A helical minibinder against a Lysobacter STAS/SEC14 domain-containing protein

Target sequence: MDATWGHEDESPPESPPDDFGPVTMQWDRSIPGVLRVVIHGIGGDADAALRRWLYNFNMAREAGLRRILVVLELDGPQISEPRLARMIAAVASTDVGEFRVAIVQTRIERQNNDELGVLIAIEHGITARVFPDERSALVWLHYGER

Starting binder sequence: MDEEEVERAREALRRLAEELASSPYQRRQAEVLLRYFDYLVRRLGRSPEEAYERVAAEARRQFDP

Predicted starting complex, target first:
């Protein structure tokens, strides 16, 4: 919207801001105080994932929300640990410390990588957790401890 | 970095996580905790002792009722 994009690093953008990879994102604001997004498609691209996270944090921020529920329905390769760590460091360099992020992952083979990402995120000051279902995620978003 | 110290700390952490884990899910989480230890040591440059203490605390938080 305006000329201020939040934080910038030294690196120029490598692709258009709305290049989110071969996915769809469906937003839902019907849950009071929560931005809910369902992401369907093919994952594995850390740069696309970074752009999706920044977009969703910005959308929540502009809506005055600080709780995000991300439901992952992704196929394809998983993001490697080095790229995952770089992606999360980049997210953390933006103004996201006030957010609480719940990630819903129903596919058991993808859970370990999501869990690692959450631990890395916590090292960077981002409050996040992984859940197997939306109900448990919403309980934590509203009532959970850190 | 003393690679023998890293390996000793990593093995101690593995044993702790296996002792604490009481379900198949928690045993899979033990693998995640070892990857997190590696991240703290290899990417963030934490000493093996600091990384062990950090991840052991996380294991106790996750696996303790």
């Amino acid at each position: 919207m305006d000329a201020t994009w939040g934080h910038e690093d030294e690196s120029p953008p490598e692709s258009p801001p709305d290049d989110f990879g071969p996915v769809t994102m469906q937003w839902d604001r019907s849950i009071p105080g929560v931005l809910r997004v369902v992401i369907h498609g093919i994952g594995g691209d850390a740069d696309a994932a970074l752009r999706r996270w920044l977009y969703n944090f910005n959308m929540a921020r502009e809506a005055g929300l600080r709780r995000i529920l991300v439901v992952l329905e992704l196929d394809g390769p998983q993001i490697s640990e080095p790229r995952l760590a770089r992606m999360i460091a980049a997210v953390a360099s933006t103004d996201v410390g006030e957010f609480r992020v719940a990630i819903v992952q129903t596919r058991i083979e993808r859970q370990n990588n999501d869990e690692l990402g959450v631990l890395i995120a916590i090292e960077h000051g981002i409050t996040a957790r992984v859940f197997p279902d939306e109900r448990s995620a919403l309980v934590w978003l509203h009532y959970g401890e850190r | 970095m003393d690679e023998e110290e890293v390996e000793r700390a990593r093995e101690a952490l593995r044993r702790l996580a296996e002792e604490l884990a009481s379900s198949p899910y928690q045993r899979r989480q033990a693998e995640v905790l070892l990857r997190y230890f590696d991240y703290l040591v290899r990417r963030l440059g934490r000493s093996p002792e600091e990384a062990y203490e950090r991840v052991a605390a996380e294991a106790r938080r996750q696996f303790d009722p």

The site was a largely helical surface of the target, with nonpolar Leu116, Leu119 and Ile120 lying between Asn112, Asn113 and Glu115 at one end and Glu123 at the other. The 65-residue binder covered it mainly with its second helix. Below, every residue numbered above 65 is the target's.

All structures and binding outcomes here were predicted by computer, not measured. Each design was made from the running best, initially the starting binder.

The first design combined Tyr39Phe/Arg46Tyr/Gln62Arg. Tyr39 had rested on the target's Ala85 and Ile120 and hydrogen-bonded to His124, Arg46 had formed a salt bridge with Glu123, and Gln62 had grazed Leu119. The predicted effect on binding was strongly unfavorable, and the edits were dropped. No reliable bound arrangement emerged. Losing the polar links may have mattered, but no single edit could be blamed.

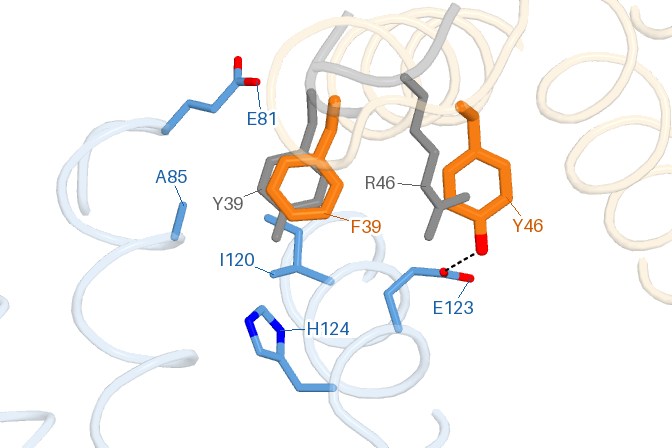
Tyr39Phe and Arg46Tyr, with old side chains gray and new ones orange, near the target's Ala85, Ile120, Glu123 and His124 in blue. Dashes in these pictures mark polar contacts in a single prediction; the text follows the consensus of the predictions, so the two can differ.

Tyr25Phe removed the hydroxyl from a ring that brushed the target's Gln111 and Glu115. Following this edit, the binder was expected to bind more weakly, so Tyr25 stayed. Phe25 made the same faint contacts, while the binder's Tyr39 lost its hydrogen bond to His124. The local contacts did not explain the decline.

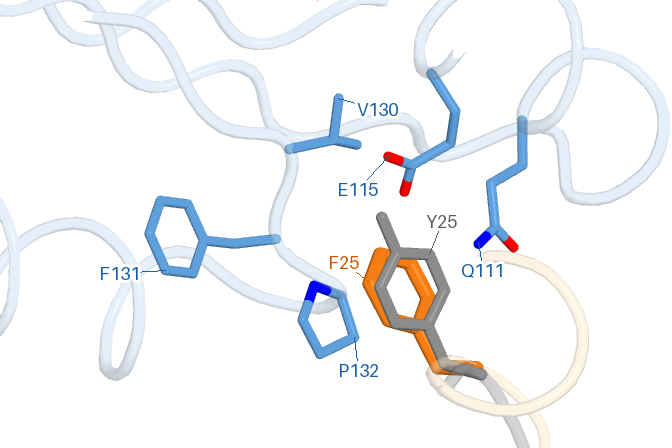
Tyr25Phe near target Gln111 and Glu115, with the old binder laid onto the new pose.

Arg54Asn replaced a third-helix arginine that formed a salt bridge with the target's Glu123. Modelled binding deteriorated against the running best, which stood. Asn54 scarcely reached Glu123, and losing that charge pair probably outweighed any relief as the binder's Arg61 parted from the like-charged Arg129.

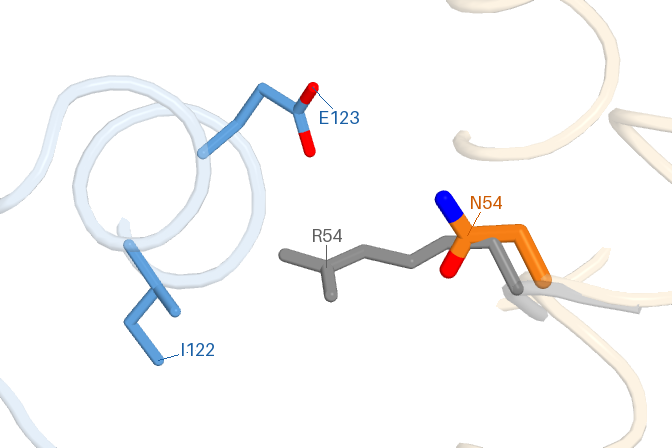
Arg54Asn beside target Ile122 and Glu123.

Leu44Phe enlarged a residue in marginal contact with the target's Glu123. The computed verdict was a large loss, and the edit was discarded. Phe44 lay against Glu123, where a nonpolar ring may have screened the carboxylate from water without offering it a partner.

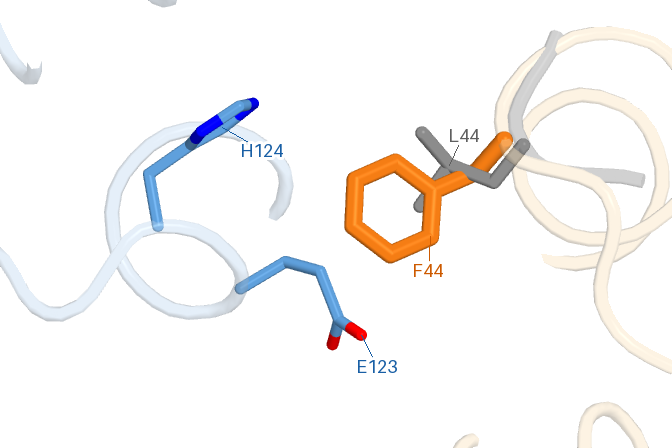
Leu44Phe beside target Glu123 and His124.

Arg35Ser shortened a side chain that hydrogen-bonded to the target's Asn113 and lay along Leu116. The binder's predicted grip was greatly loosened, and Arg35 was retained. Serine still touched Leu116 but lost the hydrogen bond, suggesting that arginine's reach mattered.

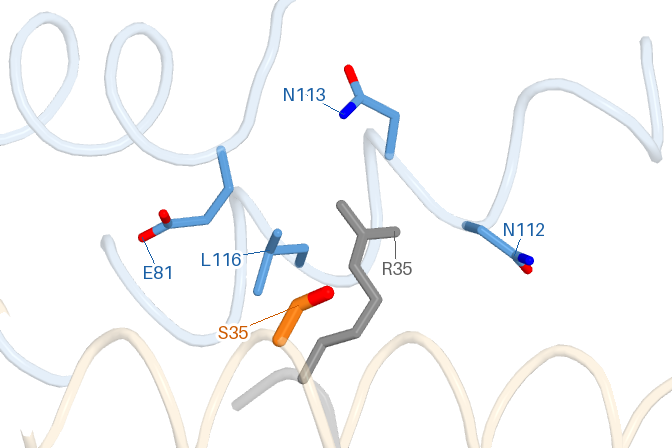
Arg35Ser near target Asn112, Asn113 and Leu116.

Next came Glu31Gln/Tyr36Ile/Arg46His. Glu31 had skimmed the target's Asn112, Tyr36 had contacted Leu119 and hydrogen-bonded to Glu123, and Arg46 had paired with that same glutamate. The prediction was strongly unfavorable, and the set was rejected. The binder could not be placed with confidence, so the loss of the ring or of the charge remained only a possible cause.

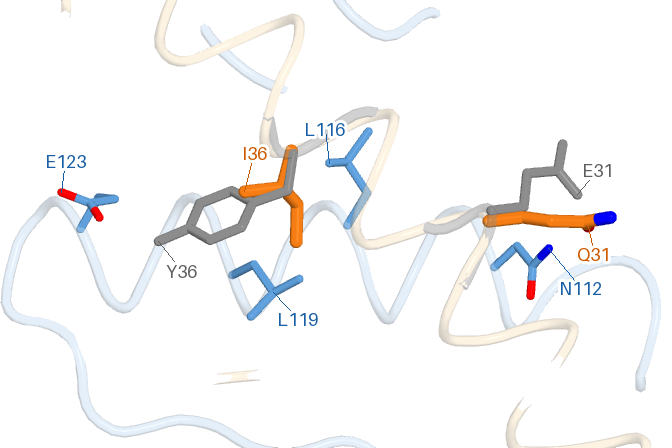
Tyr36Ile and Glu31Gln laid onto the earlier pose, near target Asn112, Leu116, Leu119 and Glu123.

Glu58Asp took one methylene from a third-helix residue resting on the target's Leu119. Afterward the binder was predicted to bind far more weakly, and Glu58 was kept. No dependable complex was obtained. Since the charge was unchanged, shorter reach or aspartate's poorer fit to a helix may have been responsible.

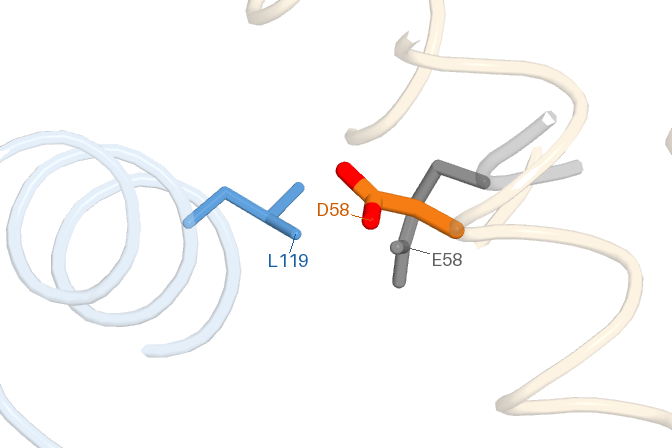
Glu58Asp beside target Leu119.

Tyr25Met/Arg28Glu/Tyr36Arg altered the second helix, where Tyr25 had brushed the target's Gln111 and Glu115, Arg28 had leaned on Ile108, and Tyr36 had met Leu119 and Glu123. Computed binding deteriorated sharply, leaving the running best in place. The bound geometry was uncertain. A charge at position 36 might have suited the nonpolar patch poorly, though that edit was not tested alone.

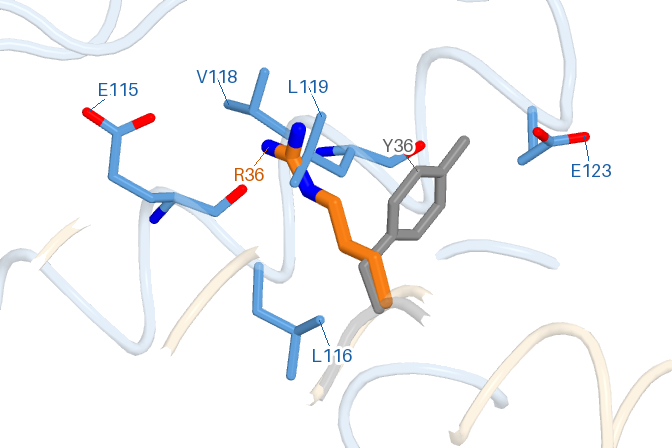
Tyr36Arg laid onto the earlier pose, near target Leu116, Leu119 and Glu123.

Tyr25Thr/Tyr39Ala/Arg54Gly replaced, respectively, the ring near the target's Gln111 and Glu115, the ring on Ala85 and Ile120, and a salt-bridge partner of Glu123. The modelled verdict was a heavy loss, and none was adopted. No trustworthy pose resulted. Lost packing, lost charge and a glycine within a helix were all plausible contributors.

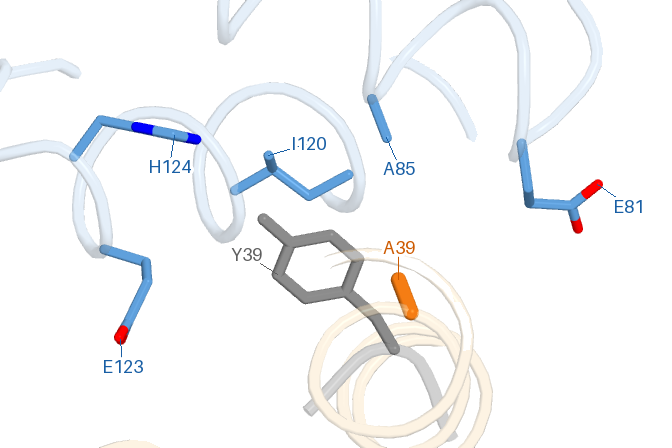
Tyr39Ala near target Ala85, Ile120 and His124.

Leu40Phe put a ring in place of a leucine lying against the target's Glu123. The expected hold on the target was much loosened, so leucine remained. Crowding was a possible reason, but there was no reliable structure to confirm it.

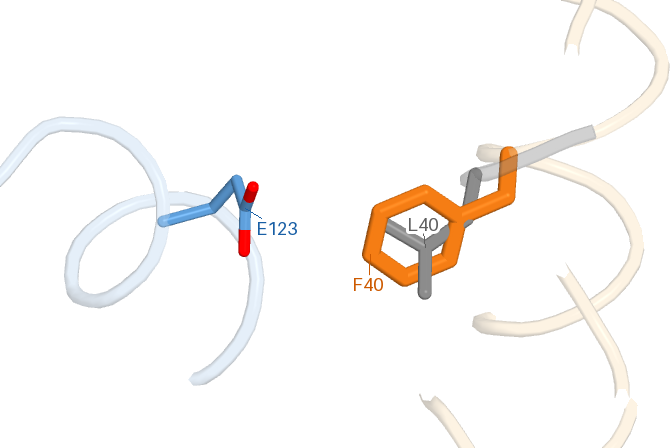
Leu40Phe beside target Glu123.

Val32Ile added a carbon to a residue nestled among the target's Asn112, Glu115 and Leu116. The computed effect was strongly unfavorable, and the edit was set aside. The binder found no well-defined placement, perhaps because this position had little spare room.

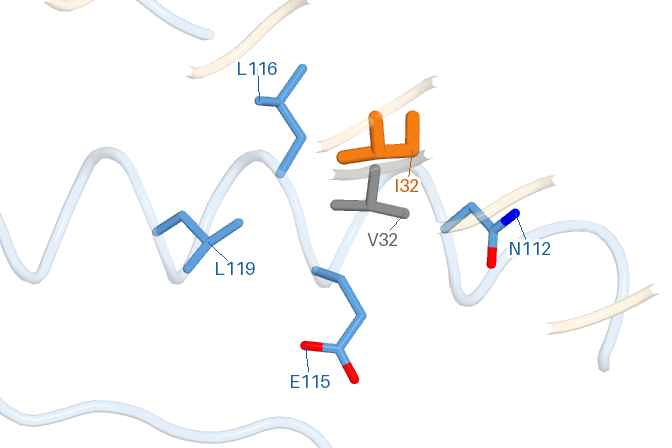
Val32Ile among target Asn112, Glu115, Leu116 and Leu119.

Glu7Ala changed a first-helix residue with no persistent target contact. The binder was predicted to bind about as strongly as before, and the running best was unchanged. Alanine made no lasting contact either, consistent with a position outside the interface.

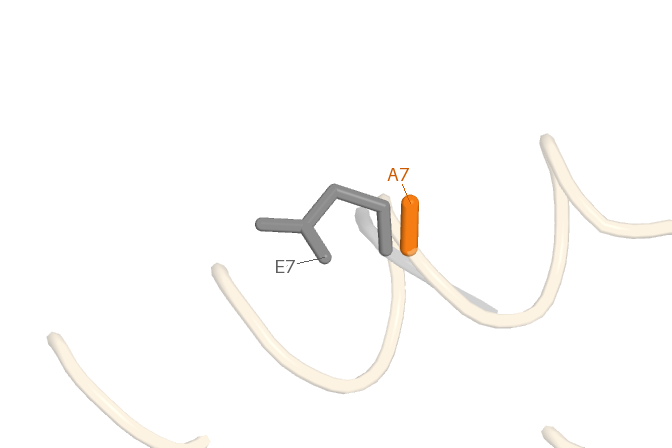
Glu7Ala, with no target residue close enough to draw.

Another design carried Gln29Arg/Arg43Asn/Leu44Tyr. Gln29 had touched the target's Glu115, Arg43 had rested on Pro82, and Leu44 had grazed Glu123. Predicted binding fell far below that of the running best, which stood. Arg29 gained a salt bridge with Glu115 and Arg28 a hydrogen bond to the Ile108 backbone, but Asn43 lost Pro82 and Tyr44 pressed on Glu123. The earlier Leu44Phe result made the ring at 44 a reasonable suspect.

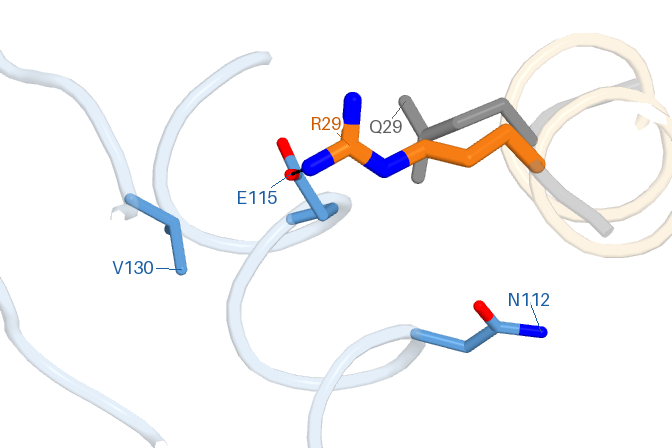
Gln29Arg near target Asn112, Glu115 and Val130.

In Glu31Gln/Leu33Trp/Arg54Lys, the first two positions had lightly touched the target's Asn112 and Leu119, respectively, and Arg54 had paired with Glu123. The predicted verdict was a large loss, and the set was dropped. Lys54 kept the salt bridge, Gln31 stayed marginal, and Trp33 settled on Leu119. Elsewhere Leu44 replaced Leu40 against Glu123, and Tyr39 lost its bond to His124. The bulky tryptophan may have shifted the helix, but its effect was not isolated.

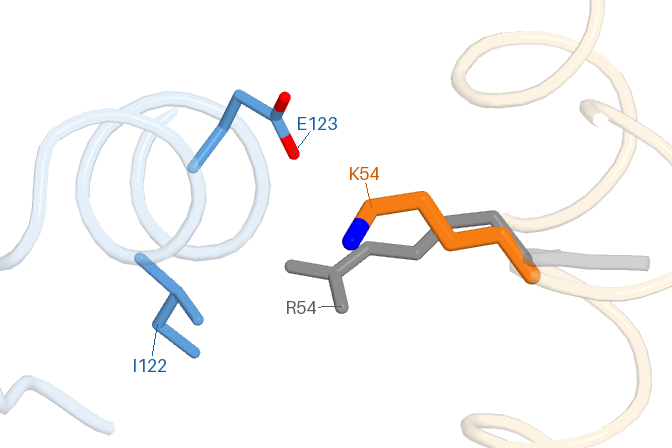
Arg54Lys beside target Ile122 and Glu123.

Tyr36Phe removed a hydroxyl that hydrogen-bonded to the target's Glu123, from a ring lying on Leu119 and Glu123. The modelled grip was greatly tightened, and this design became the running best. Phe36 kept both packing contacts without the hydrogen bond. Burying the hydroxyl probably cost more than its bond repaid, particularly as Glu123 already had the binder's Arg46 and Arg54 as partners.

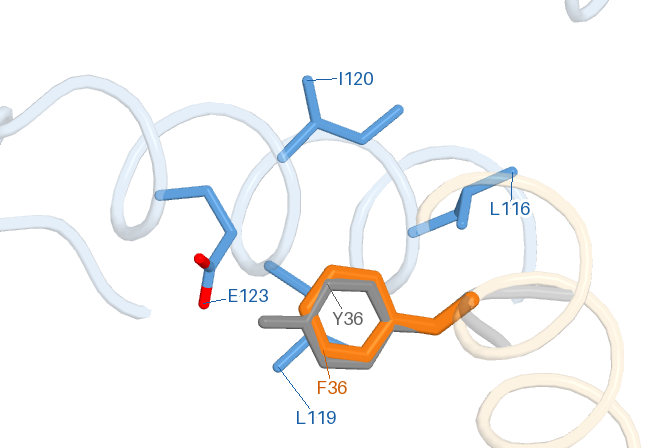
Tyr36Phe near target Leu116, Leu119, Ile120 and Glu123.

Tyr25Phe/Gln29Arg/Val32Ala was made with Phe36 in place. In that background Tyr25 hydrogen-bonded to the target's Glu115, Gln29 lay against it, and Val32 touched Asn112, Glu115 and Leu116. The predicted effect was favorable, and all three edits entered the running best. Phe25 nestled against Gln111, Val130, Phe131 and Pro132, with a backbone hydrogen bond to Gln111. Arg29 formed a salt bridge with Glu115 and a hydrogen bond to the Val130 backbone, despite approaching the like-charged Arg129. Ala32 touched only Glu115.

Elsewhere, the binder's Arg28, Leu33 and Arg35 gained contacts with Gln111, Leu119 and Asn112, respectively, while Tyr39 lost its bond to His124 and Leu40 left Glu123. A smaller residue at 32 may have let the helix reseat as arginine took over Glu115. Credit could not be divided, especially since Tyr25Phe alone and Gln29Arg in other company had both been in designs predicted to bind worse.

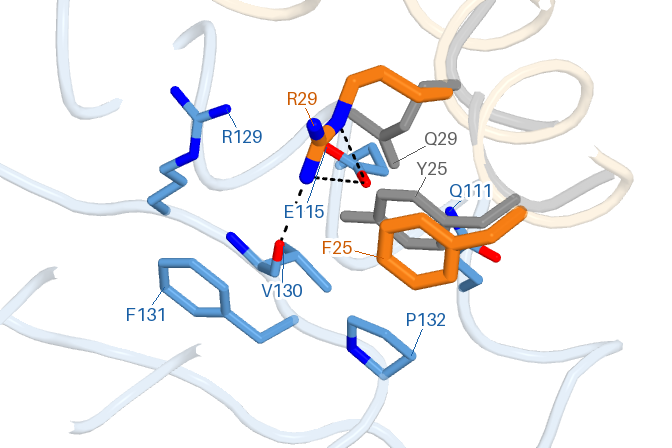
Tyr25Phe and Gln29Arg near target Gln111, Glu115 and Arg129 through Pro132, with the old binder laid onto the new pose.

The best design overall was therefore Tyr25Phe/Gln29Arg/Val32Ala/Tyr36Phe, predicted to bind far better than the start.

Final binder sequence: MDEEEVERAREALRRLAEELASSPFQRRRAEALLRFFDYLVRRLGRSPEEAYERVAAEARRQFDP

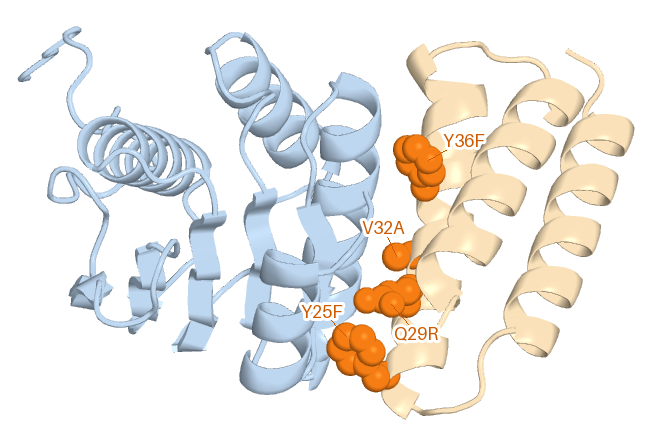
The final complex, with the target pale blue, the binder pale orange and the side chains that differ from the start as orange spheres.

For this target, the predictions favored a second helix with nonpolar rings flanked by long, positively charged side chains. The clearest preference was phenylalanine at binder position 36, over the target's Leu116, Leu119 and Ile120, with Tyr39 alongside on Ala85 and Ile120. Phe25, Arg29 and a small Ala32 were favored as a set, engaging Glu115 and extending the interface to Val130 through Pro132. The predictions also supported keeping Arg35 to reach Asn113, Glu58 to reach Leu119, and Arg54 to pair with Glu123, with less direct support for Arg43 and Arg46. They disfavored extra bulk at 32, rings at 40 and 44, and the shorter side chains tried at 35, 54 and 58.